# Tuning a minibinder against thioredoxin

The starting design is a helical minibinder of 65 residues, and its target is thioredoxin, a small protein that reduces disulfide bonds in other proteins. Every structure and binding effect described here is predicted by computation, and none has been measured in a laboratory.

Target sequence: MPQTTTPTPVLTITDAEFADEVLASDVPVLVDFTAAWCGPCRMLSPVLDRIAEEAGGRLKIVKLDVDTSPATPAAYGVLSMPTLMVFQNGEPVKSMVGARPQRKLVQELADVVEI

Starting binder sequence: DYFYELLYRLLRFVEDEEVLEFIKMYAAEYKNMEKNGASEAALKAYQRRFIDVFKDEIEDFLENQ

The predicted pose of the binder on its target:
């Protein structure tokens, strides 16, 4: 049976979708708390796309725009953009503040998922 | 002023193009924060963020001086 290698797109989710997409996920979820005014967030976006493709289904990556979905960032104490937060079994297990190159982010994710 | 000297030296030391692009982005953001009147506390917090993100590059630079 041929293996399909469909890229997992990095979707933007809302406060209303957060529980289903992140808290209920059966794989680890990397949440990118982002904003349109945030230049570093735009630079991080292609890094996340590449990591999502390389991880396949082993890691889910989503974005949440803090201006249009303010409740979730408030609930998790997100004060700076970008903030990357890893959720596992419905709980935040890692937080990383600031855009960073792919190699550094992959190293920081190594204790959560093999990429 | 020490932070700009660090930025300048890292830009000459680091060879990885992706890392350089991110360092340049941080430098531009910091300059913009200064231009827009960011507090000294906010500027220092941003310096600390930079140092944390690029710890390996800074350590490598310091070991080769």
């Amino acid at each position: 049976m041929p293996q399909t290698t469909t890229p997992t797109p990095v979707l933007t989710i809302t406060d209303a979708e957060f529980a289903d997409e992140v808290l209920a996920s059966d794989v680890p979820v990397l949440v990118d708390f982002t904003a349109a005014w945030c230049g570093p967030c735009r630079m991080l976006s292609p890094v996340l796309d590449r990591i999502a493709e390389e991880a396949g289904g082993r890691l889910k990556i989503v974005k949440l725009d803090v201006d249009t979905s303010p409740a979730t960032p408030a609930a998790y104490g997100v004060l700076s953009m970008p903030t990357l937060m890893v959720f596992q079994n419905g709980e935040p297990v890692k937080s990383m503040v600031g855009a960073r190159p792919q190699r550094k982010l992959v190293q920081e994710l190594a204790d959560v998922v093999e990429i | 002023d020490y932070f700009y000297e660090l930025l300048y030296r890292l830009l000459r030391f680091v060879e990885d193009e992706e890392v350089l692009e991110f360092i340049k982005m941080y430098a531009a953001e910091y300059k913009n924060m200064e231009k827009n009147g960011a507090s000294e506390a906010a500027l220092k917090a941003y310096q600390r963020r930079f140092i944390d993100v690029f710890k390996d590059e800074i350590e490598d630079f310091l070991e080769n001086q």

The binder meets the target with its second and third helices. On helix 2, Phe22 nestles among target Met43, Val47 and the loop residues Ala99, Arg100 and Pro101. Binder Met25 lies against target Pro40 and Met43, while binder Glu18 and Tyr26 hydrogen-bond to the target backbone at Gln102 and Ala99, respectively.

On helix 3, Arg49 touches target Val97 and hydrogen-bonds to target Ser80. Binder Val53 and Phe54 rest on the target loop, and binder Asp56 and Glu57 form salt bridges with target Lys104.

Each variant is compared with the parent sequence, meaning the best design so far.

## p.Phe3Met

The substitution p.Phe3Met is predicted to be harmless but brings no gain, so the parent sequence stays. Position 3 sits on binder helix 1, where neither side chain keeps in contact with the target.

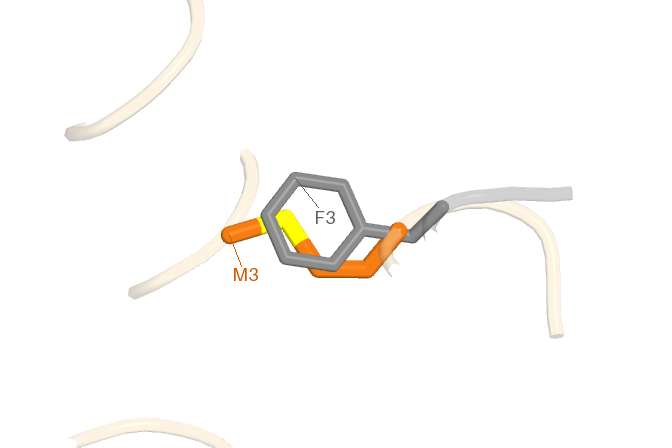
Close-up of p.Phe3Met with the old side chain in gray and the new in orange; target residues, blue in other close-ups, are too distant to appear. Only one of the repeated predictions is pictured each time, with dashes for its possible hydrogen bonds; the text counts only contacts that most of the models share.

## p.Lys55Asp

With p.Lys55Asp, the modelled interaction gets stronger. The lysine on helix 3 has no lasting partner on the target, whereas aspartate forms a salt bridge with target Lys104. Binder Asp56 and Glu57 give up their own bridges to that lysine, and binder Glu21 eases off target Met43. Trading a positive charge for a negative one near Lys104 apparently outweighs these losses, and Asp55 is carried forward.

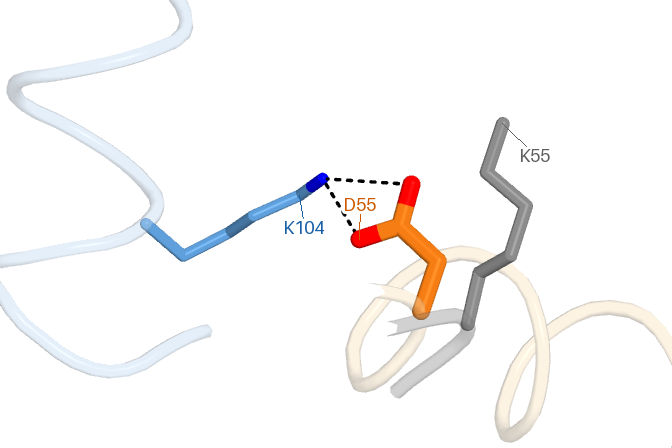
The p.Lys55Asp substitution beside target Lys104.

## p.Phe22Asp

The p.Phe22Asp variant ranks far lower and is dropped. Phenylalanine spans target Met43, Val47 and the Ala99 to Pro101 stretch, but with aspartate the binder cannot be placed reliably. A short, charged side chain is probably a poor replacement for a ring covering this largely nonpolar surface.

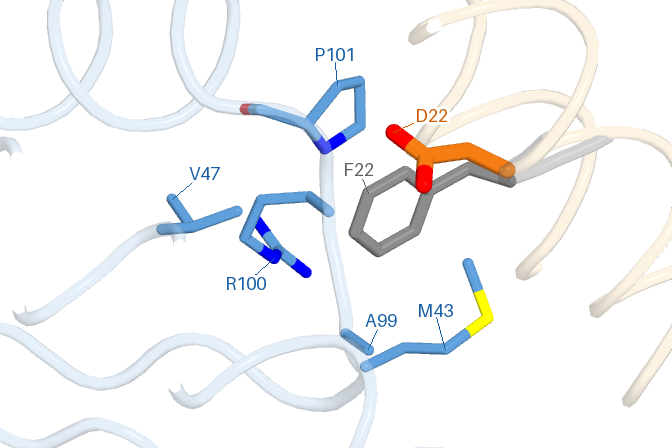
The p.Phe22Asp variant laid onto the parent's pose, with target Met43, Val47, Ala99, Arg100 and Pro101.

## p.Glu29Ala

The effect of p.Glu29Ala is computed to be neutral, and the parent sequence keeps Glu29. This helix 2 glutamate only grazes target Pro40 in the parent, so little seems to be lost when alanine falls out of reach.

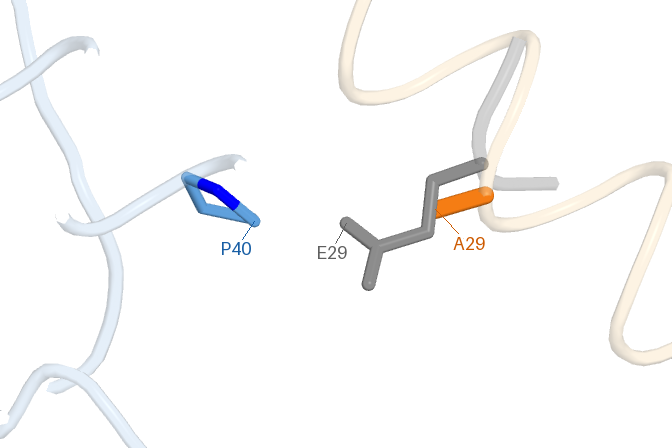
The p.Glu29Ala substitution near target Pro40.

## p.Met25Val

The modelled interaction gets much weaker with p.Met25Val, so methionine stays. Valine still touches target Pro40 and Met43, but binder Glu18 loses its hydrogen bond to the target Gln102 backbone. Valine is shorter and branches at its beta carbon, next to the backbone, which may change how helix 2 settles onto the target.

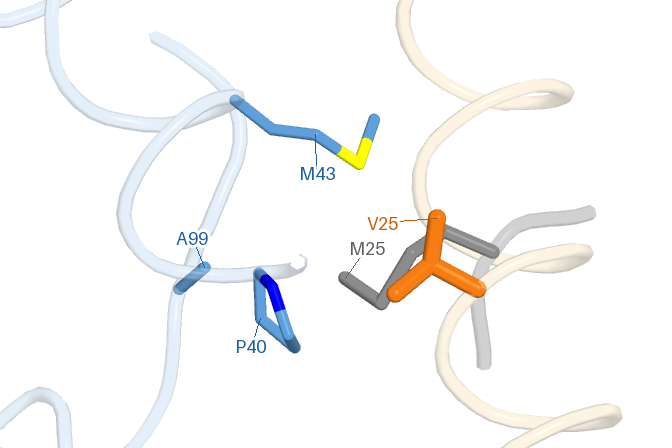
The p.Met25Val substitution with target Pro40, Met43 and Ala99.

## p.Met25Tyr + p.Arg49Gln

Together, p.Met25Tyr + p.Arg49Gln are predicted to be harmful, and neither is kept. Tyrosine retains methionine's contacts with target Pro40 and Met43. At binder position 49, arginine's packing against target Val97 gives way to a hydrogen bond from glutamine to that residue's backbone. A rigid ring may fit less well than flexible methionine, but either substitution could be responsible.

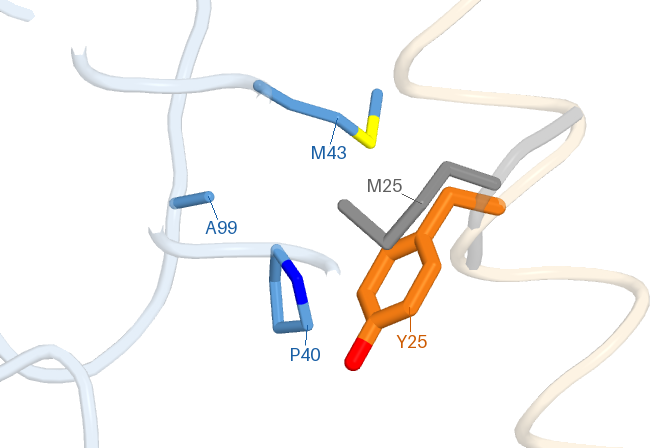
The p.Met25Tyr substitution with target Pro40, Met43 and Ala99.

## p.Met25Ile

The p.Met25Ile substitution is computed to be strongly unfavorable and is set aside. Isoleucine meets target Pro40 and Met43 just as methionine does, so the contacts do not explain the drop. Like valine, it is hydrophobic and beta-branched, which suggests that shape matters here as well as greasiness.

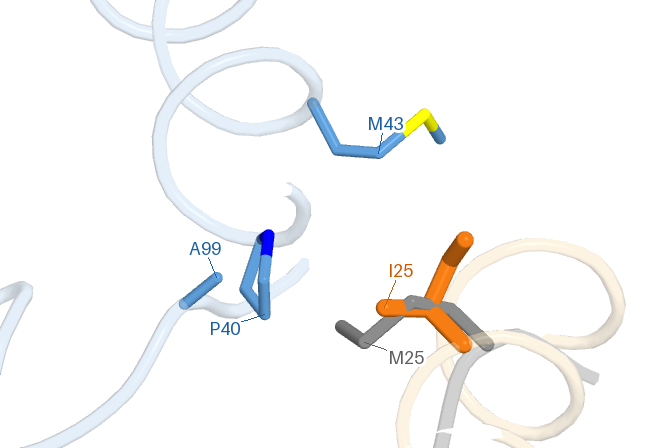
The p.Met25Ile substitution with target Pro40, Met43 and Ala99.

## p.Val53Asp

Introducing p.Val53Asp is predicted to be very harmful, so valine remains. In the parent sequence, this helix 3 residue leans on target Arg100, while the variant has no dependable binding pose. An acid might seem a natural partner for arginine, but this spot probably calls for nonpolar packing, and burying a carboxylate there would mean stripping away its water.

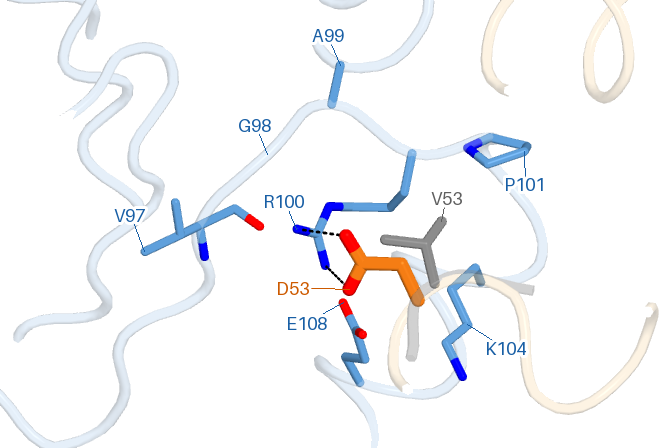
The p.Val53Asp substitution with target Val97 through Pro101, Lys104 and Glu108.

## p.Tyr26Leu

With p.Tyr26Leu, the design ranks far lower, and the parent sequence is unchanged. Tyrosine reaches from helix 2 to hydrogen-bond with the backbone of target Ala99. Leucine is shorter, has no hydroxyl and only brushes that residue, so the missing bond and reduced reach are the likely causes.

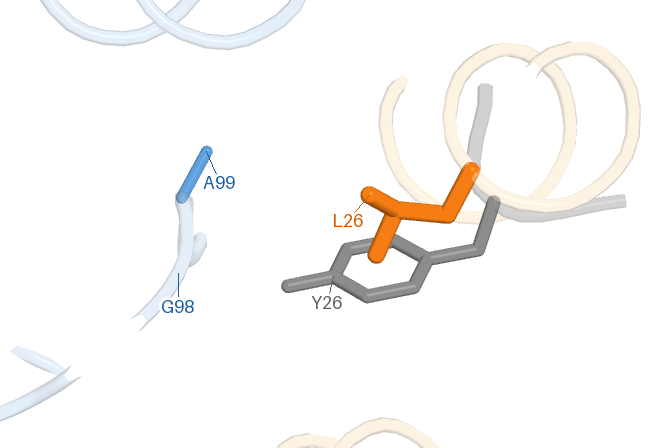
The p.Tyr26Leu substitution beside target Gly98 and Ala99.

## p.Met25Gln

The modelled interaction gets weaker with p.Met25Gln, which is not kept. Glutamine preserves the contacts with target Pro40 and Met43, though the hydrogen bond from binder Glu18 to target Gln102 disappears. The penalty is smaller than for valine or isoleucine, perhaps because glutamine mimics methionine's long, flexible shape while being too polar for the patch.

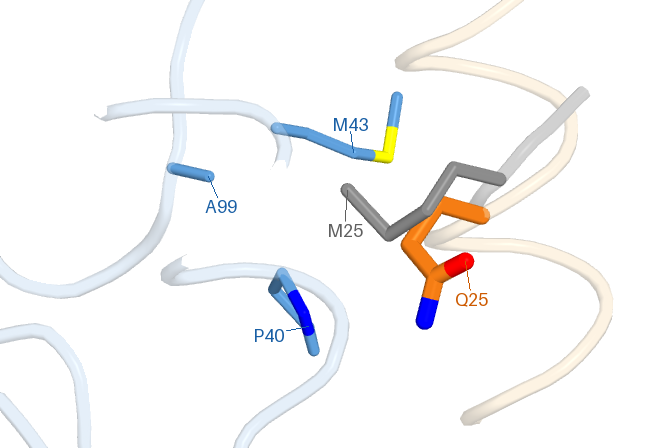
The p.Met25Gln substitution with target Pro40, Met43 and Ala99.

## p.Arg49Glu + p.Asp55Lys

The combination p.Arg49Glu + p.Asp55Lys ranks about level with the parent sequence and does not replace it. Binder Glu49 touches target Gly98 as well as arginine's partner, Val97. Restoring Lys55 removes that position's salt bridge to target Lys104, which instead pairs with binder Glu57 and touches binder Phe54. The two substitutions could both be unimportant, or their effects could cancel.

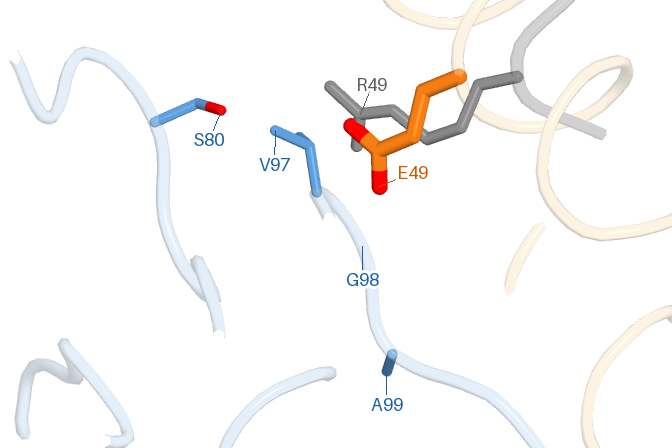
The p.Arg49Glu substitution of this pair, with target Ser80, Val97, Gly98 and Ala99.

## p.Arg49Glu

On its own, p.Arg49Glu is predicted to be helpful, and it joins Asp55 in the parent sequence. Contact again extends from target Val97 to Gly98, and a negative charge may also suit a target face bearing Arg100 and Lys104. This variant differs from the previous one only at position 55, which suggests that losing Asp55 masks the gain there.

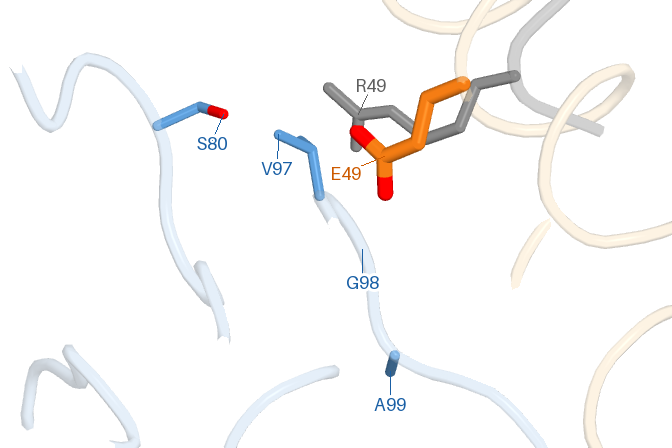
The p.Arg49Glu substitution with target Ser80, Val97, Gly98 and Ala99.

## p.Met25Ile + p.Glu49Lys

The pair p.Met25Ile + p.Glu49Lys is computed to be highly unfavorable and is discarded. Binder Ile25 stays against target Pro40 and Met43. Binder Lys49 keeps the contacts with target Val97 and Gly98 and adds a hydrogen bond to target Ser80, while binder Asp56 loses one to target Gln107. Isoleucine alone is already very costly in the earlier parent, so lysine's share is unclear.

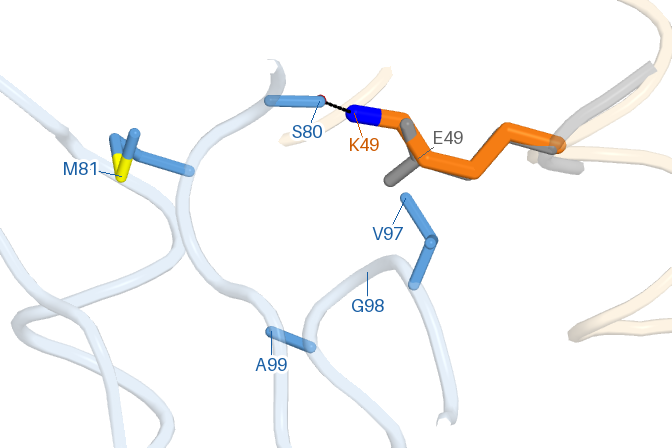
The p.Glu49Lys substitution with target Ser80, Met81, Val97, Gly98 and Ala99.

## p.Glu49Met

With p.Glu49Met, the modelled interaction gets much weaker, so glutamate stays. Methionine touches target Gly98 but lets go of Val97, and binder Asp56 loses its hydrogen bond to target Gln107. New contacts do not compensate, although binder Val53 reaches target Gly98 and binder Asp56 and Glu57 bridge to target Lys104. The lost Val97 contact, the lost charge or both may be responsible.

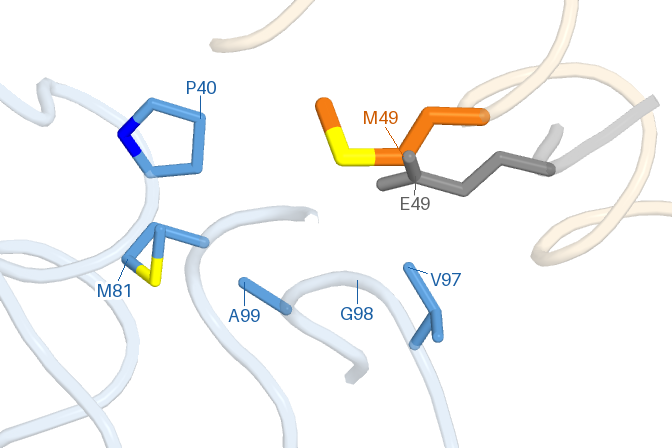
The p.Glu49Met substitution with target Pro40, Met81, Val97, Gly98 and Ala99.

## p.Val19Thr + p.Glu21Ala

The p.Val19Thr + p.Glu21Ala variant ranks higher and becomes the parent sequence. On helix 2, threonine only skims target Pro101, where valine sits more firmly, and position 21 makes glancing contact with target Met43 both before and after. These contacts do not account for the gain, and neither substitution can be credited separately.

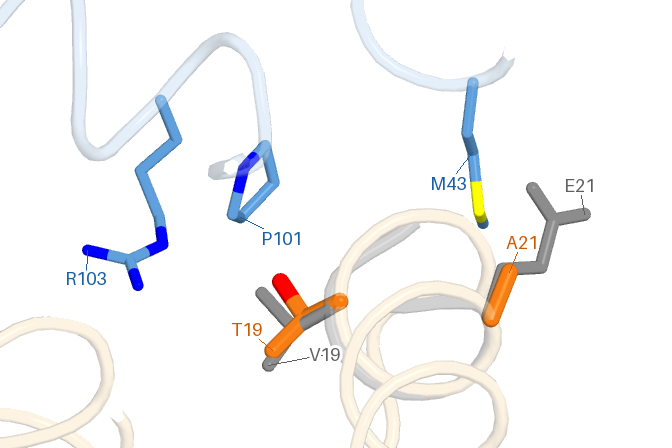
The p.Val19Thr + p.Glu21Ala substitutions with target Met43, Pro101 and Arg103.

## p.Phe61Trp

The substitution p.Phe61Trp is predicted to be harmless, with no benefit, and is not adopted. Neither aromatic ring at this helix 3 position makes sustained contact with the target.

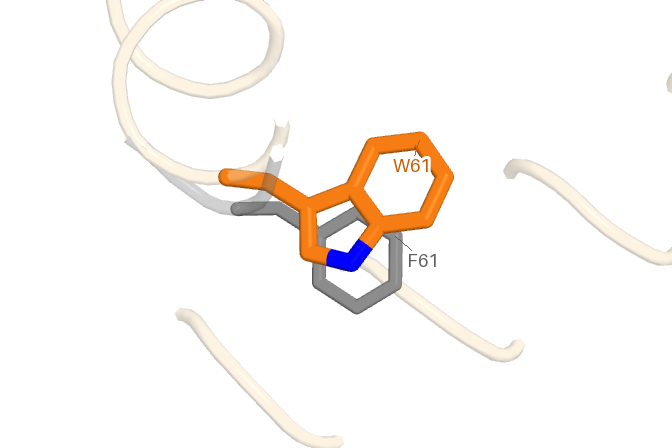
The p.Phe61Trp substitution, with no target residue near enough to be drawn.

## The best design: p.Val19Thr + p.Glu21Ala + p.Arg49Glu + p.Lys55Asp

Final binder sequence: DYFYELLYRLLRFVEDEETLAFIKMYAAEYKNMEKNGASEAALKAYQREFIDVFDDEIEDFLENQ

This design ranks far higher than the starting one, and its interface is predicted with confidence.

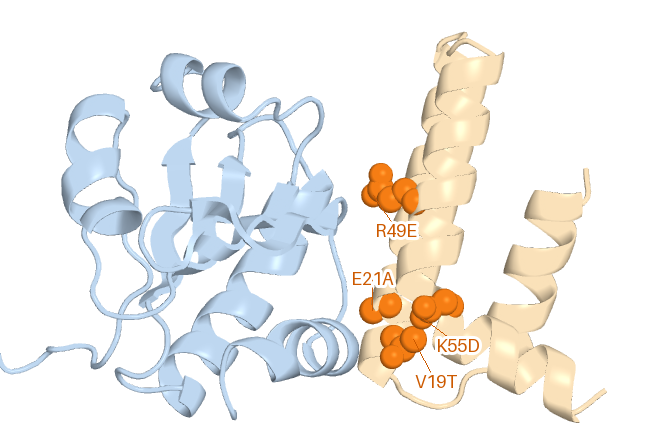
The whole final complex, with the target in pale blue, the binder in pale orange and the side chains changed from the start as orange spheres.

## What this thioredoxin wants from a binder

The predictions favor a nonpolar core laid across target Pro40, Met43, Val47 and the Gly98 to Pro101 loop. On the binder, that means an aromatic Phe22, a long and flexible Met25, and a compact Val53, with Phe54 alongside. They also favor Tyr26, which can reach the target Ala99 backbone with a hydrogen bond.

Around the core, the models prefer acidic residues on helix 3, with Glu49 against target Val97 and Gly98 and Asp55 paired with target Lys104. Binder Thr19 and Ala21 are favored as a pair, while the substitutions tried at positions 3, 29 and 61 matter little.

The predictions argue against aspartate at binder positions 22 and 53, leucine at 26, methionine at 49, and glutamine or especially a beta-branched residue at 25. That last position shows that a side chain can touch the same target residues and still give much weaker predicted binding.